# A nanobody against a calcineurin-like phosphoesterase domain

The target was a calcineurin-like phosphoesterase domain-containing protein from an Actinomycetes bacterium.

Target sequence: MIAIISDIHSNIQALKAVLKELEGVDEIWSLGDLVGYGPNPNEVIDILKGKLSISLAGNHDKGAIGKIDMSDFTKDAAQAIFFTQKELSSENKRYLEELPTTQTSKRFTLAHGAPGENEWEYILSYESALYNFDQFKTPWCFVGHTHLPVVFSKKAPHVLVPQEDEAIKLDSADKLIINPGSVGQPRDGIAKSSYALLDEKKNEFVLKRVDYDISATQEAMEKRGLPKNLIERLSMGL

Starting nanobody, numbered sequentially along the chain: QVQLVETGGGLVQPGGSLRLSCTASGFEYFLPVMTWYRQAPGKQRELVAVINIRGDVTNYTDSVRGRFTISRDNTKNMVYLQMNSLKPEDTAVYYCNVAFNDSWGQGTQVTVSS

Backbone model:
């Protein structure tokens, strides 16, 4: 059993709620954006160190270590990244610097935004997915970045929006691009942490949703002077 | 290109009701999360309501919770905002939008005045 988490965004309350559900899993894979937006960047990295079999860098992780031009972020996102740059310990900055942007494991390609090397690319449409099916050689690919739990199938030209606890089969004759949604900042209109469980024996995955203490996260963000819009969005799933 | 057309605004007395409609076109094969915003004169646009892709989960800003209801009809690519118990502070131009879209329609004016 492998857990796939993404876009944690310094939300320690959401991460703790998810980790409680992951007792007994064999591996945890992170698709990146451990930091950015949220109030607890060191706490998120500290709790995850030594627990992740795969840890990728996302665009906010790179921003936090000064490797992406701040003009590429929205004003609110950039403000949260400046906070994160000041808050991160030297040890945790070094952890982020060492993260790869893509990785292949078993029959999966993993990337933050897209397998085609652009961490800013959103896979939000079937047309974008069609282009990206040619950018990896494994049968299946996990991506994050959009904070939307969705599945794109090369064989069937439509987008599947997974329901919680619905098993989705992995058929090697059908390339898939799979997004587990966001742990820390869901954007699908559902204000609950999102992650996926991969069952290798059954060749299936299941989308999971878990409640967390949103108010506690919002309170911590307010105390740290983070942008009001980033605080208010959490309870809306935006 | 996503195109958004808001209708249903008007002048109404306090305590009255209006139903706003939004037609959305130019999407890919799936409909994203849909939203209503409003903008009063001299103020920033603020979020009012959110509905998920399936239409079964909704969220509202505190000032409208219990009075406004967002709904959607995915067969028509439409989203609605039923506004009940309207107050003068609800006076604004109302806009719909979809997730990840940064352009706006013309909006529809709602005026609540005695």
């Amino acid at each position: 059993m492998i857990a796939i988490i993404s876009d944690i965004h310094s939300n320690i309350q959401a991460l703790k709620a998810v980790l409680k559900e992951l007792e007994g899993v064999d591996e945890i894979w992170s698709l990146g954006d451990l930091v950015g937006y949220g109030p607890n960047p060191n706490e998120v990295i500290d709790i995850l160190k030594g627990k992740l079999s795969i840890s990728l860098a996302g665009n906010h992780d790179k921003g936090a270590i000064g490797k992406i031009d701040m003009s590429d972020f929205t004003k609110d996102a950039a403000q949260a990244i400046f906070f994160t740059q000041k808050e991160l310990s030297s040890e945790n900055k070094r952890y982020l610097e060492e993260l790869p942007t893509t990785q292949t494991s078993k029959r999966f390609t993993l990337a933050h935004g897209a397998p085609g090397e652009n961490e800013w690319e959103y896979i939000l449409s079937y047309e974008s997915a069609l282009y990206n099916f040619d950018q990896f050689k494994t049968p299946w690919c996990f991506v994050g970045h959009t904070h939307l739990p969705v599945v794109f199938s090369k064989k069937a030209p439509h987008v599947l929006v997974p329901q919680e606890d619905e098993a989705i089969k992995l058929d090697s004759a059908d390339k898939l691009i799979i997004n587990p949604g966001s742990v820390g900042q869901p954007r699908d209109g559902i204000a609950k942490s999102s992650y996926a469980l991969l069952d290798e024996k059954k060749n299936e995955f299941v989308l999971k949703r878990v409640d967390y203490d949103i108010s506690a996260t919002q309170e911590a963000m307010e105390k740290r002077g983070l942008p009001k819009n980033l605080i208010e969005r959490l309870s809306m799933g935006l | 290109q996503v195109q958004l057309v808001e209708t249903g605004g008007g002048l109404v007395q306090p305590g009255g009701s209006l139903r706003l409609s939004c037609t959305a076109s130019g999407f890919e094969y799936f409909l994203p999360v849909m939203t209503w915003y409003r903008q009063a004169p001299g103020k920033q646009r603020e979020l009012v309501a959110v509905i998920n892709i399936r239409g079964d989960v909704t969220n509202y800003t505190d000032s409208v919770r219990g009075r406004f209801t967002i709904s959607r009809d995915n067969t028509k690519n439409m989203v609605y905002l039923q506004m009940n118990s309207l107050k003068p502070e609800d006076t604004a131009v109302y806009y719909c939008n979809v997730a990840f879209n940064d352009s706006w329609g013309q909006g529809t004016q709602v005026t609540v005045s005695s």

All structures and changes in binding described here were computed, and none was measured.

## CDR3 and nearby loops

Round 1 combined R54->V, A99->V and F100->Y in the binder. R54 had hydrogen-bonded to the backbone of target V161 and touched Q163, A99 had no steady contact, and F100 lay against target Y122, L124, T146, L148 and R187. As a result of these mutations, predicted affinity increased, and the variant became the running best. Y100 kept most of the ring's contacts and added hydrogen bonds to target R187 and the T146 backbone, while both valines only grazed the target. The new hydroxyl may have helped, though it was not tested alone.

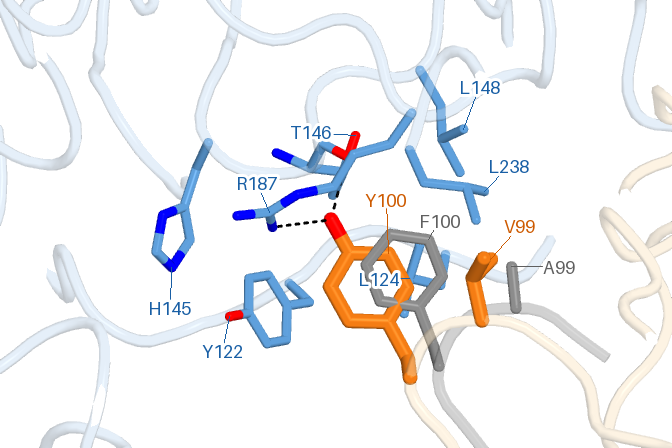
F100->Y and A99->V near target Y122, T146, R187 and L238, with old side chains gray, new ones orange and target residues blue. Dashes in these pictures mark polar contacts in a single prediction; only those that persist from model to model count as bonds in the text.

Round 2 tried E28->Q, F30->Y and Y100->M. E28 had sat near the like-charged target E127, F30 against target L124 and V159, and Y100 in the site just described. In silico, the variant's affinity was on par with the running best, which was retained. The pose shifted: Q28 made a backbone hydrogen bond with target E127, Y30 met Y126 and V159, and M100 touched Y122, T146 and R187. Relieved repulsion and new CDR1 contacts may have offset the loss of tyrosine's hydrogen bonds.

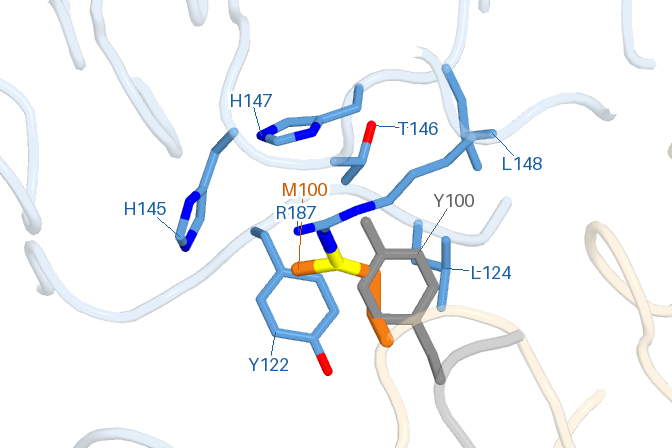
Y100->M beside target Y122, L124, T146 and R187.

Round 3 made V50->W, N52->L and Y100->V. V50 had rested on target M236 and L238, N52 had brushed target D188, G189 and I190, and Y100 still bridged T146 and R187. Following these mutations, the binder was predicted to bind far more weakly, and they were dropped. No reliable pose emerged. Tryptophan may have been too bulky at 50, or valine too short to fill the site at 100.

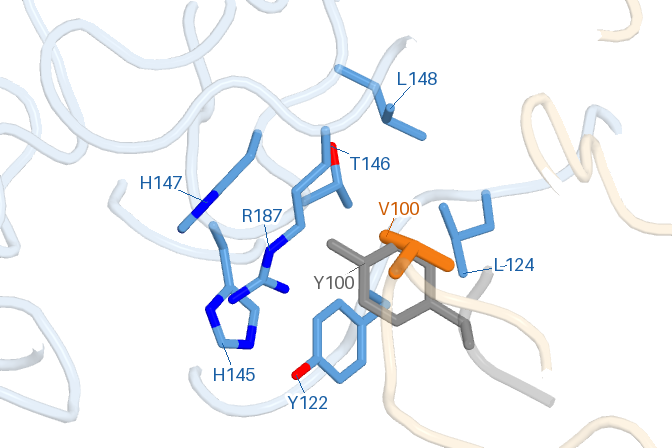
Y100->V among target Y122, L124, T146 and R187.

## The CDR2 face and the edge of CDR1

Round 4 introduced T35->M, V50->L and N59->I. T35 had touched target L238, V50 both M236 and L238, and N59 had leaned on M236 while hydrogen-bonding to the backbones of target G189 and M236. With these mutations, modelled binding went down sharply, so the running best stood. The complex could not be placed with confidence. Larger residues at 35 and 50 may have crowded the target's C-terminal end, and isoleucine has no amide to replace that of N59.

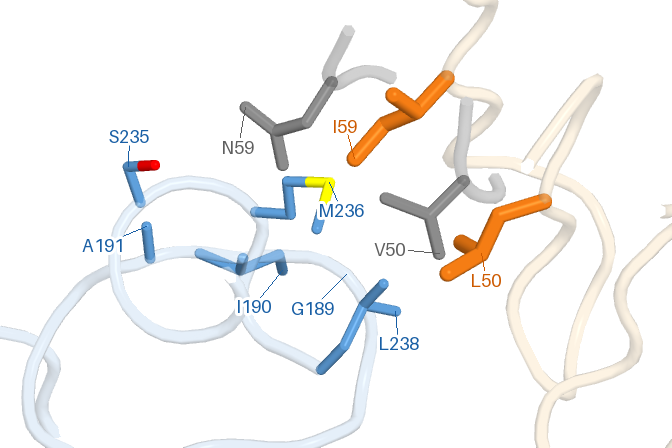
N59->I and V50->L near target G189, M236 and L238.

Round 5 brought in E28->G, P32->Y and G55->E. E28 was still near target E127, while neither P32 nor G55 had a lasting contact. What came out was a predicted improvement in binding, and this variant took over as the running best. Y32 lay on target V161 and D188 and hydrogen-bonded to the P149 backbone. E55 reached target Q163, I190 and the E164 backbone, G28 merely brushed S125, and binder N52 gained a hydrogen bond to the target D188 backbone. Two idle positions now engaged the target and a repulsion was gone, any of which could have contributed.

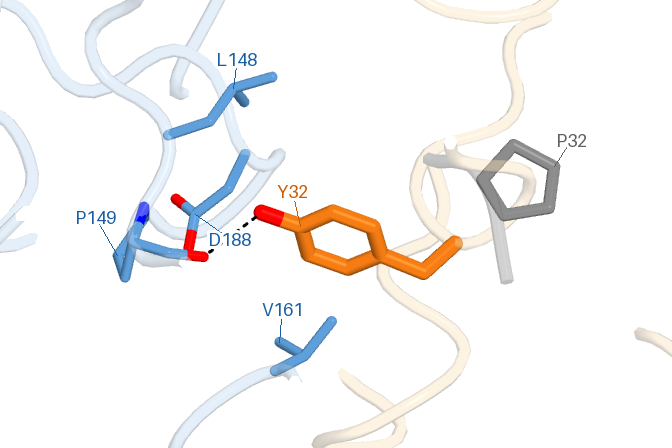
P32->Y near target P149, V161 and D188, with the old binder laid onto the new pose.

Round 6 paired Y29->L with D102->E. Y29 had rested against target L124 and S125, and D102 had made no steady contact. As a result of the pair, computed affinity decreased greatly, and it was discarded. L29 lost hold of the target, E102 touched target T74, and binder E55 lost its contacts. Leucine probably could not cover the surface that the ring had, although the longer glutamate may also have disturbed the fit.

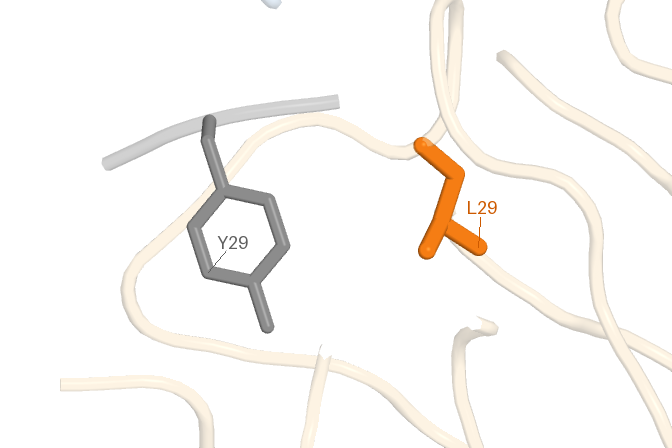
Y29->L, with the old binder laid onto the new pose and no target residue close enough to draw.

Round 7 tested G28->V and N52->D. G28 had only skimmed target S125, whereas N52 touched target I190 and hydrogen-bonded to the D188 backbone. In silico, affinity declined steeply relative to the running best, which was kept. There was no trustworthy pose to inspect. Aspartate lacks asparagine's side-chain hydrogen-bond donor and would put a negative charge beside target D188, a plausible cost.

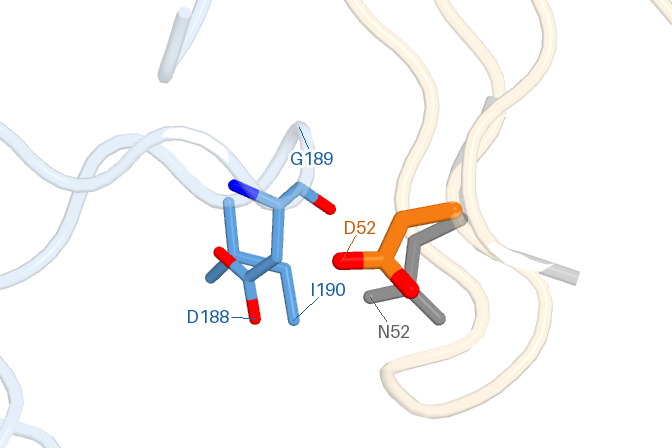
N52->D beside target D188, G189 and I190, with the variant laid onto the earlier design's pose.

## Around binder positions 30 to 33

Round 8 combined Y32->I, V33->E and N59->H. Y32 had spanned target P149, V161 and D188, V33 had touched D188, and N59 had contacted M236 and bonded to the G189 backbone. Following these mutations, expected binding was much weaker, and none was kept. The model found no convincing arrangement. Glutamate at 33 may have repelled target D188, while isoleucine could not supply tyrosine's hydroxyl.

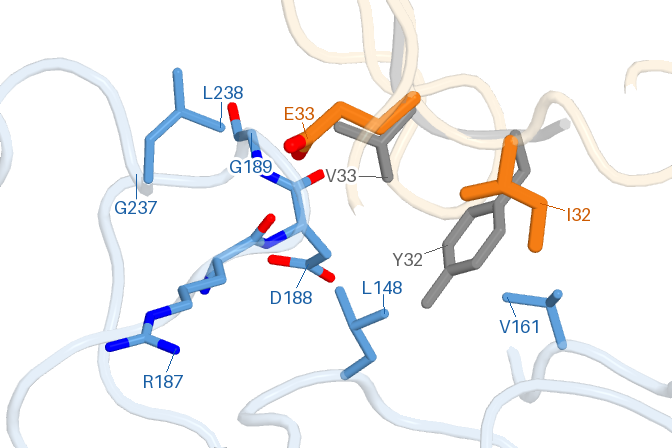
Y32->I and V33->E near target V161, R187 and D188, with the variant laid onto the earlier design's pose.

Round 9 made L31->I, Y32->N and V33->I. L31 had no stable contact, Y32 was bonded to the target P149 backbone, and V33 sat on target D188. With this set, predicted binding went far down, leaving the running best unchanged. I31 stayed off the target and I33 still met D188, but N32 only grazed V161. The lost reach at 32 seemed the likeliest cause.

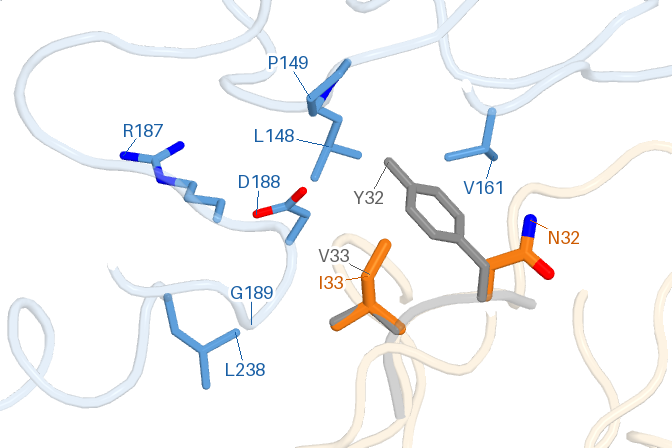
V33->I and Y32->N near target P149, V161 and D188.

Round 10 introduced L31->S and D56->G, at two positions without steady target contacts. The pair gave an improvement in modelled binding and became the running best. Neither new residue engaged the target, so the contacts did not explain the gain. An effect on loop shape was possible.

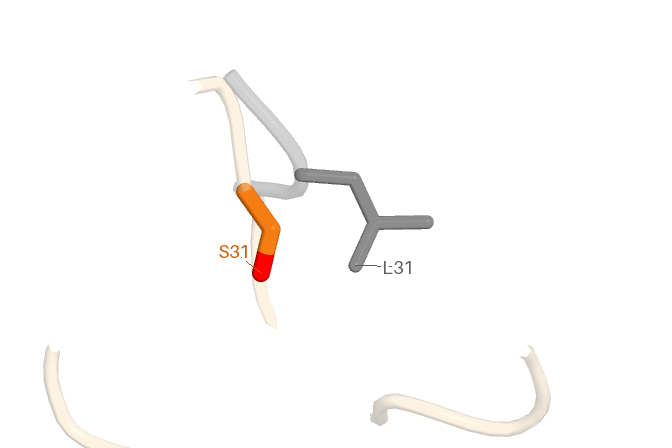
L31->S, with no target residue near enough to be drawn.

Round 11 tried S31->I and Y32->D. S31 had been clear of the target, while Y32 touched target V161 and D188 and bonded to the P149 backbone. As a result, predicted affinity decreased, and the mutations were set aside. I31 made no steady contact, D32 kept only V161, and binder E55 let go of target Q163 and E164. A short acidic side chain probably could not span the site, though the reversal of serine at 31 may also have mattered.

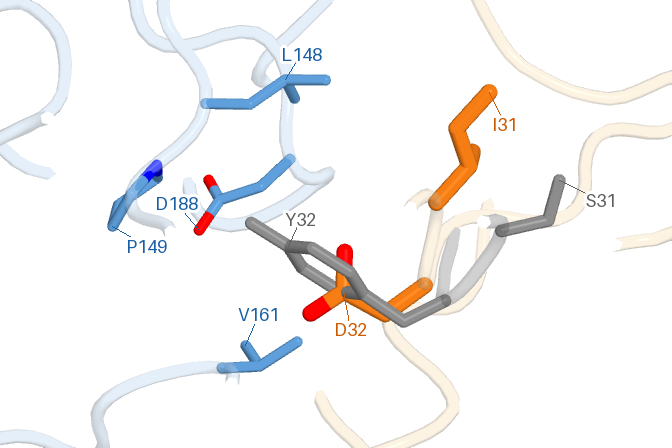
Y32->D and S31->I near target P149, V161 and D188.

Round 12 made G28->Y, Y32->V and Y100->F. G28 had brushed target S125, Y32 had bonded to target P149, and Y100 to target T146 and R187. In silico, affinity fell far below that of the running best, which stayed in place. Y28 still only brushed S125. V32 and F100 preserved the packing but lost the hydrogen bonds, suggesting that packing alone fell short when both hydroxyls went together.

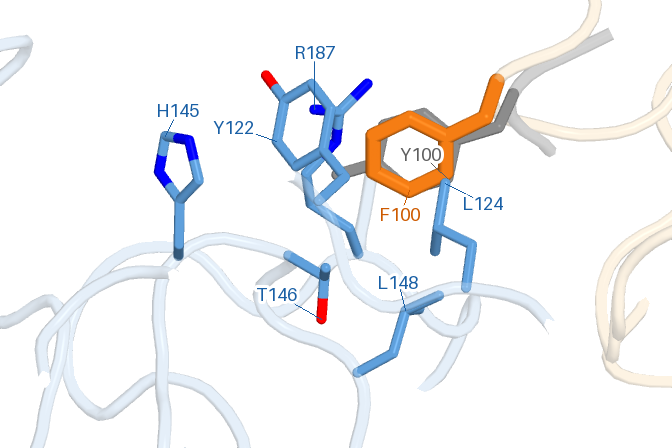
Y100->F among target Y122, L124, T146, L148 and R187.

Round 13 combined V33->N, V57->T and N59->W. V33 had touched target D188, V57 target I190, and N59 target M236 and the G189 backbone. Following these mutations, the binder was computed to bind far more weakly, and they were not carried forward. The pose was too uncertain to read. Making two nonpolar contacts polar may have hurt, as may replacing a compact amide with a large ring.

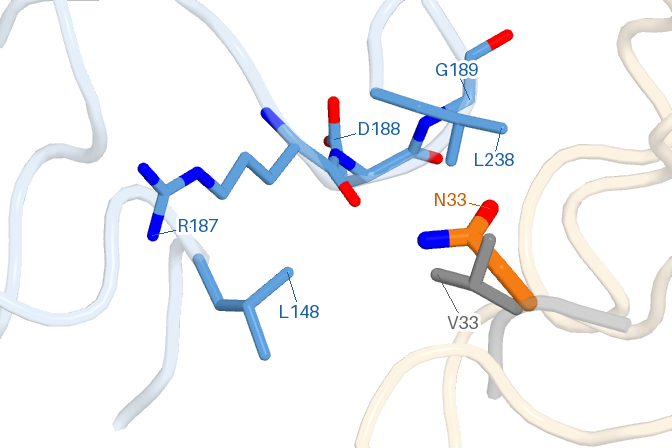
V33->N near target R187, D188 and G189, with the variant laid onto the earlier design's pose.

Round 14 tested F30->Y, V33->Y and V54->S. F30 had lain on target V159 and V161, with a backbone-to-backbone hydrogen bond to L124. V33 had touched target D188, and V54 had rested on V161 and Q163, bonding to the latter through its backbone. With these mutations, predicted binding dropped heavily, and the running best remained. No dependable pose was obtained. Since Y30 had been tolerated in round 2, in a different background, suspicion fell more on bulk at 33 or lost nonpolar contact at 54.

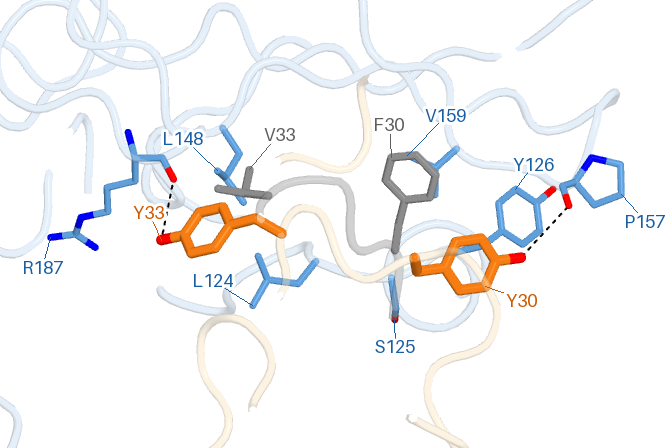
F30->Y and V33->Y near target L124, Y126, V159 and R187.

Round 15 introduced Y32->S, V54->M and V99->T. Y32 had reached target P149, V161 and D188, V54 had covered V161 and Q163, and V99 had skimmed target R187 and L238. What followed was a large decline in expected binding, and the variant was rejected. S32 had no steady contact, M54 only grazed target Q163, and T99 remained marginal. Weakened contact around target V161 from both 32 and 54 probably contributed.

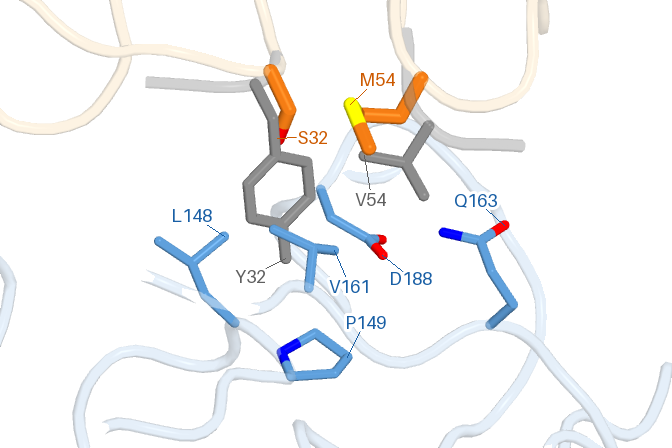
Y32->S and V54->M near target P149, V161, Q163 and D188.

## The resulting interface

The overall best was the round 10 design, carrying E28->G, L31->S, P32->Y, R54->V, G55->E, D56->G, A99->V and F100->Y. It was predicted to bind far better than the start, with a confidently modelled interface.

Its sequence: QVQLVETGGGLVQPGGSLRLSCTASGFGYFSYVMTWYRQAPGKQRELVAVINIVEGVTNYTDSVRGRFTISRDNTKNMVYLQMNSLKPEDTAVYYCNVVYNDSWGQGTQVTVSS

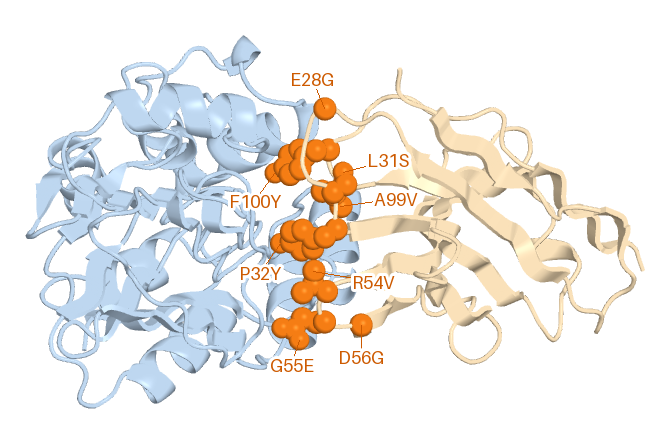
The whole final complex, with the target pale blue, the binder pale orange and side chains that differ from the start as orange spheres.

Because mutations always came in groups, preferences at single positions remained inferences. The predictions favored tyrosine at binder position 32, covering target V161 and D188 while bonding to the P149 backbone. Every variant that replaced it with something smaller fared worse. They also favored tyrosine at 100, against target Y122, L124 and L148 and bonded to T146 and R187, although methionine was tolerated in a shifted pose. Aromatic residues at 29 and 30 suited the target's L124, S125 and V159 surface.

Around target D188 to I190, M236 and L238, the predictions favored compact binder side chains: valine at 33, 50 and 57, threonine at 35, and asparagine at 52 and 59 to bond with the target backbone, with framework L47 and T61 alongside. Binder V54 and E55 covered target V161, Q163 and E164. The predictions argued against added bulk at 33, 35, 50 or 59, giving up the rings at 29 or 32, and placing acidic side chains next to target D188.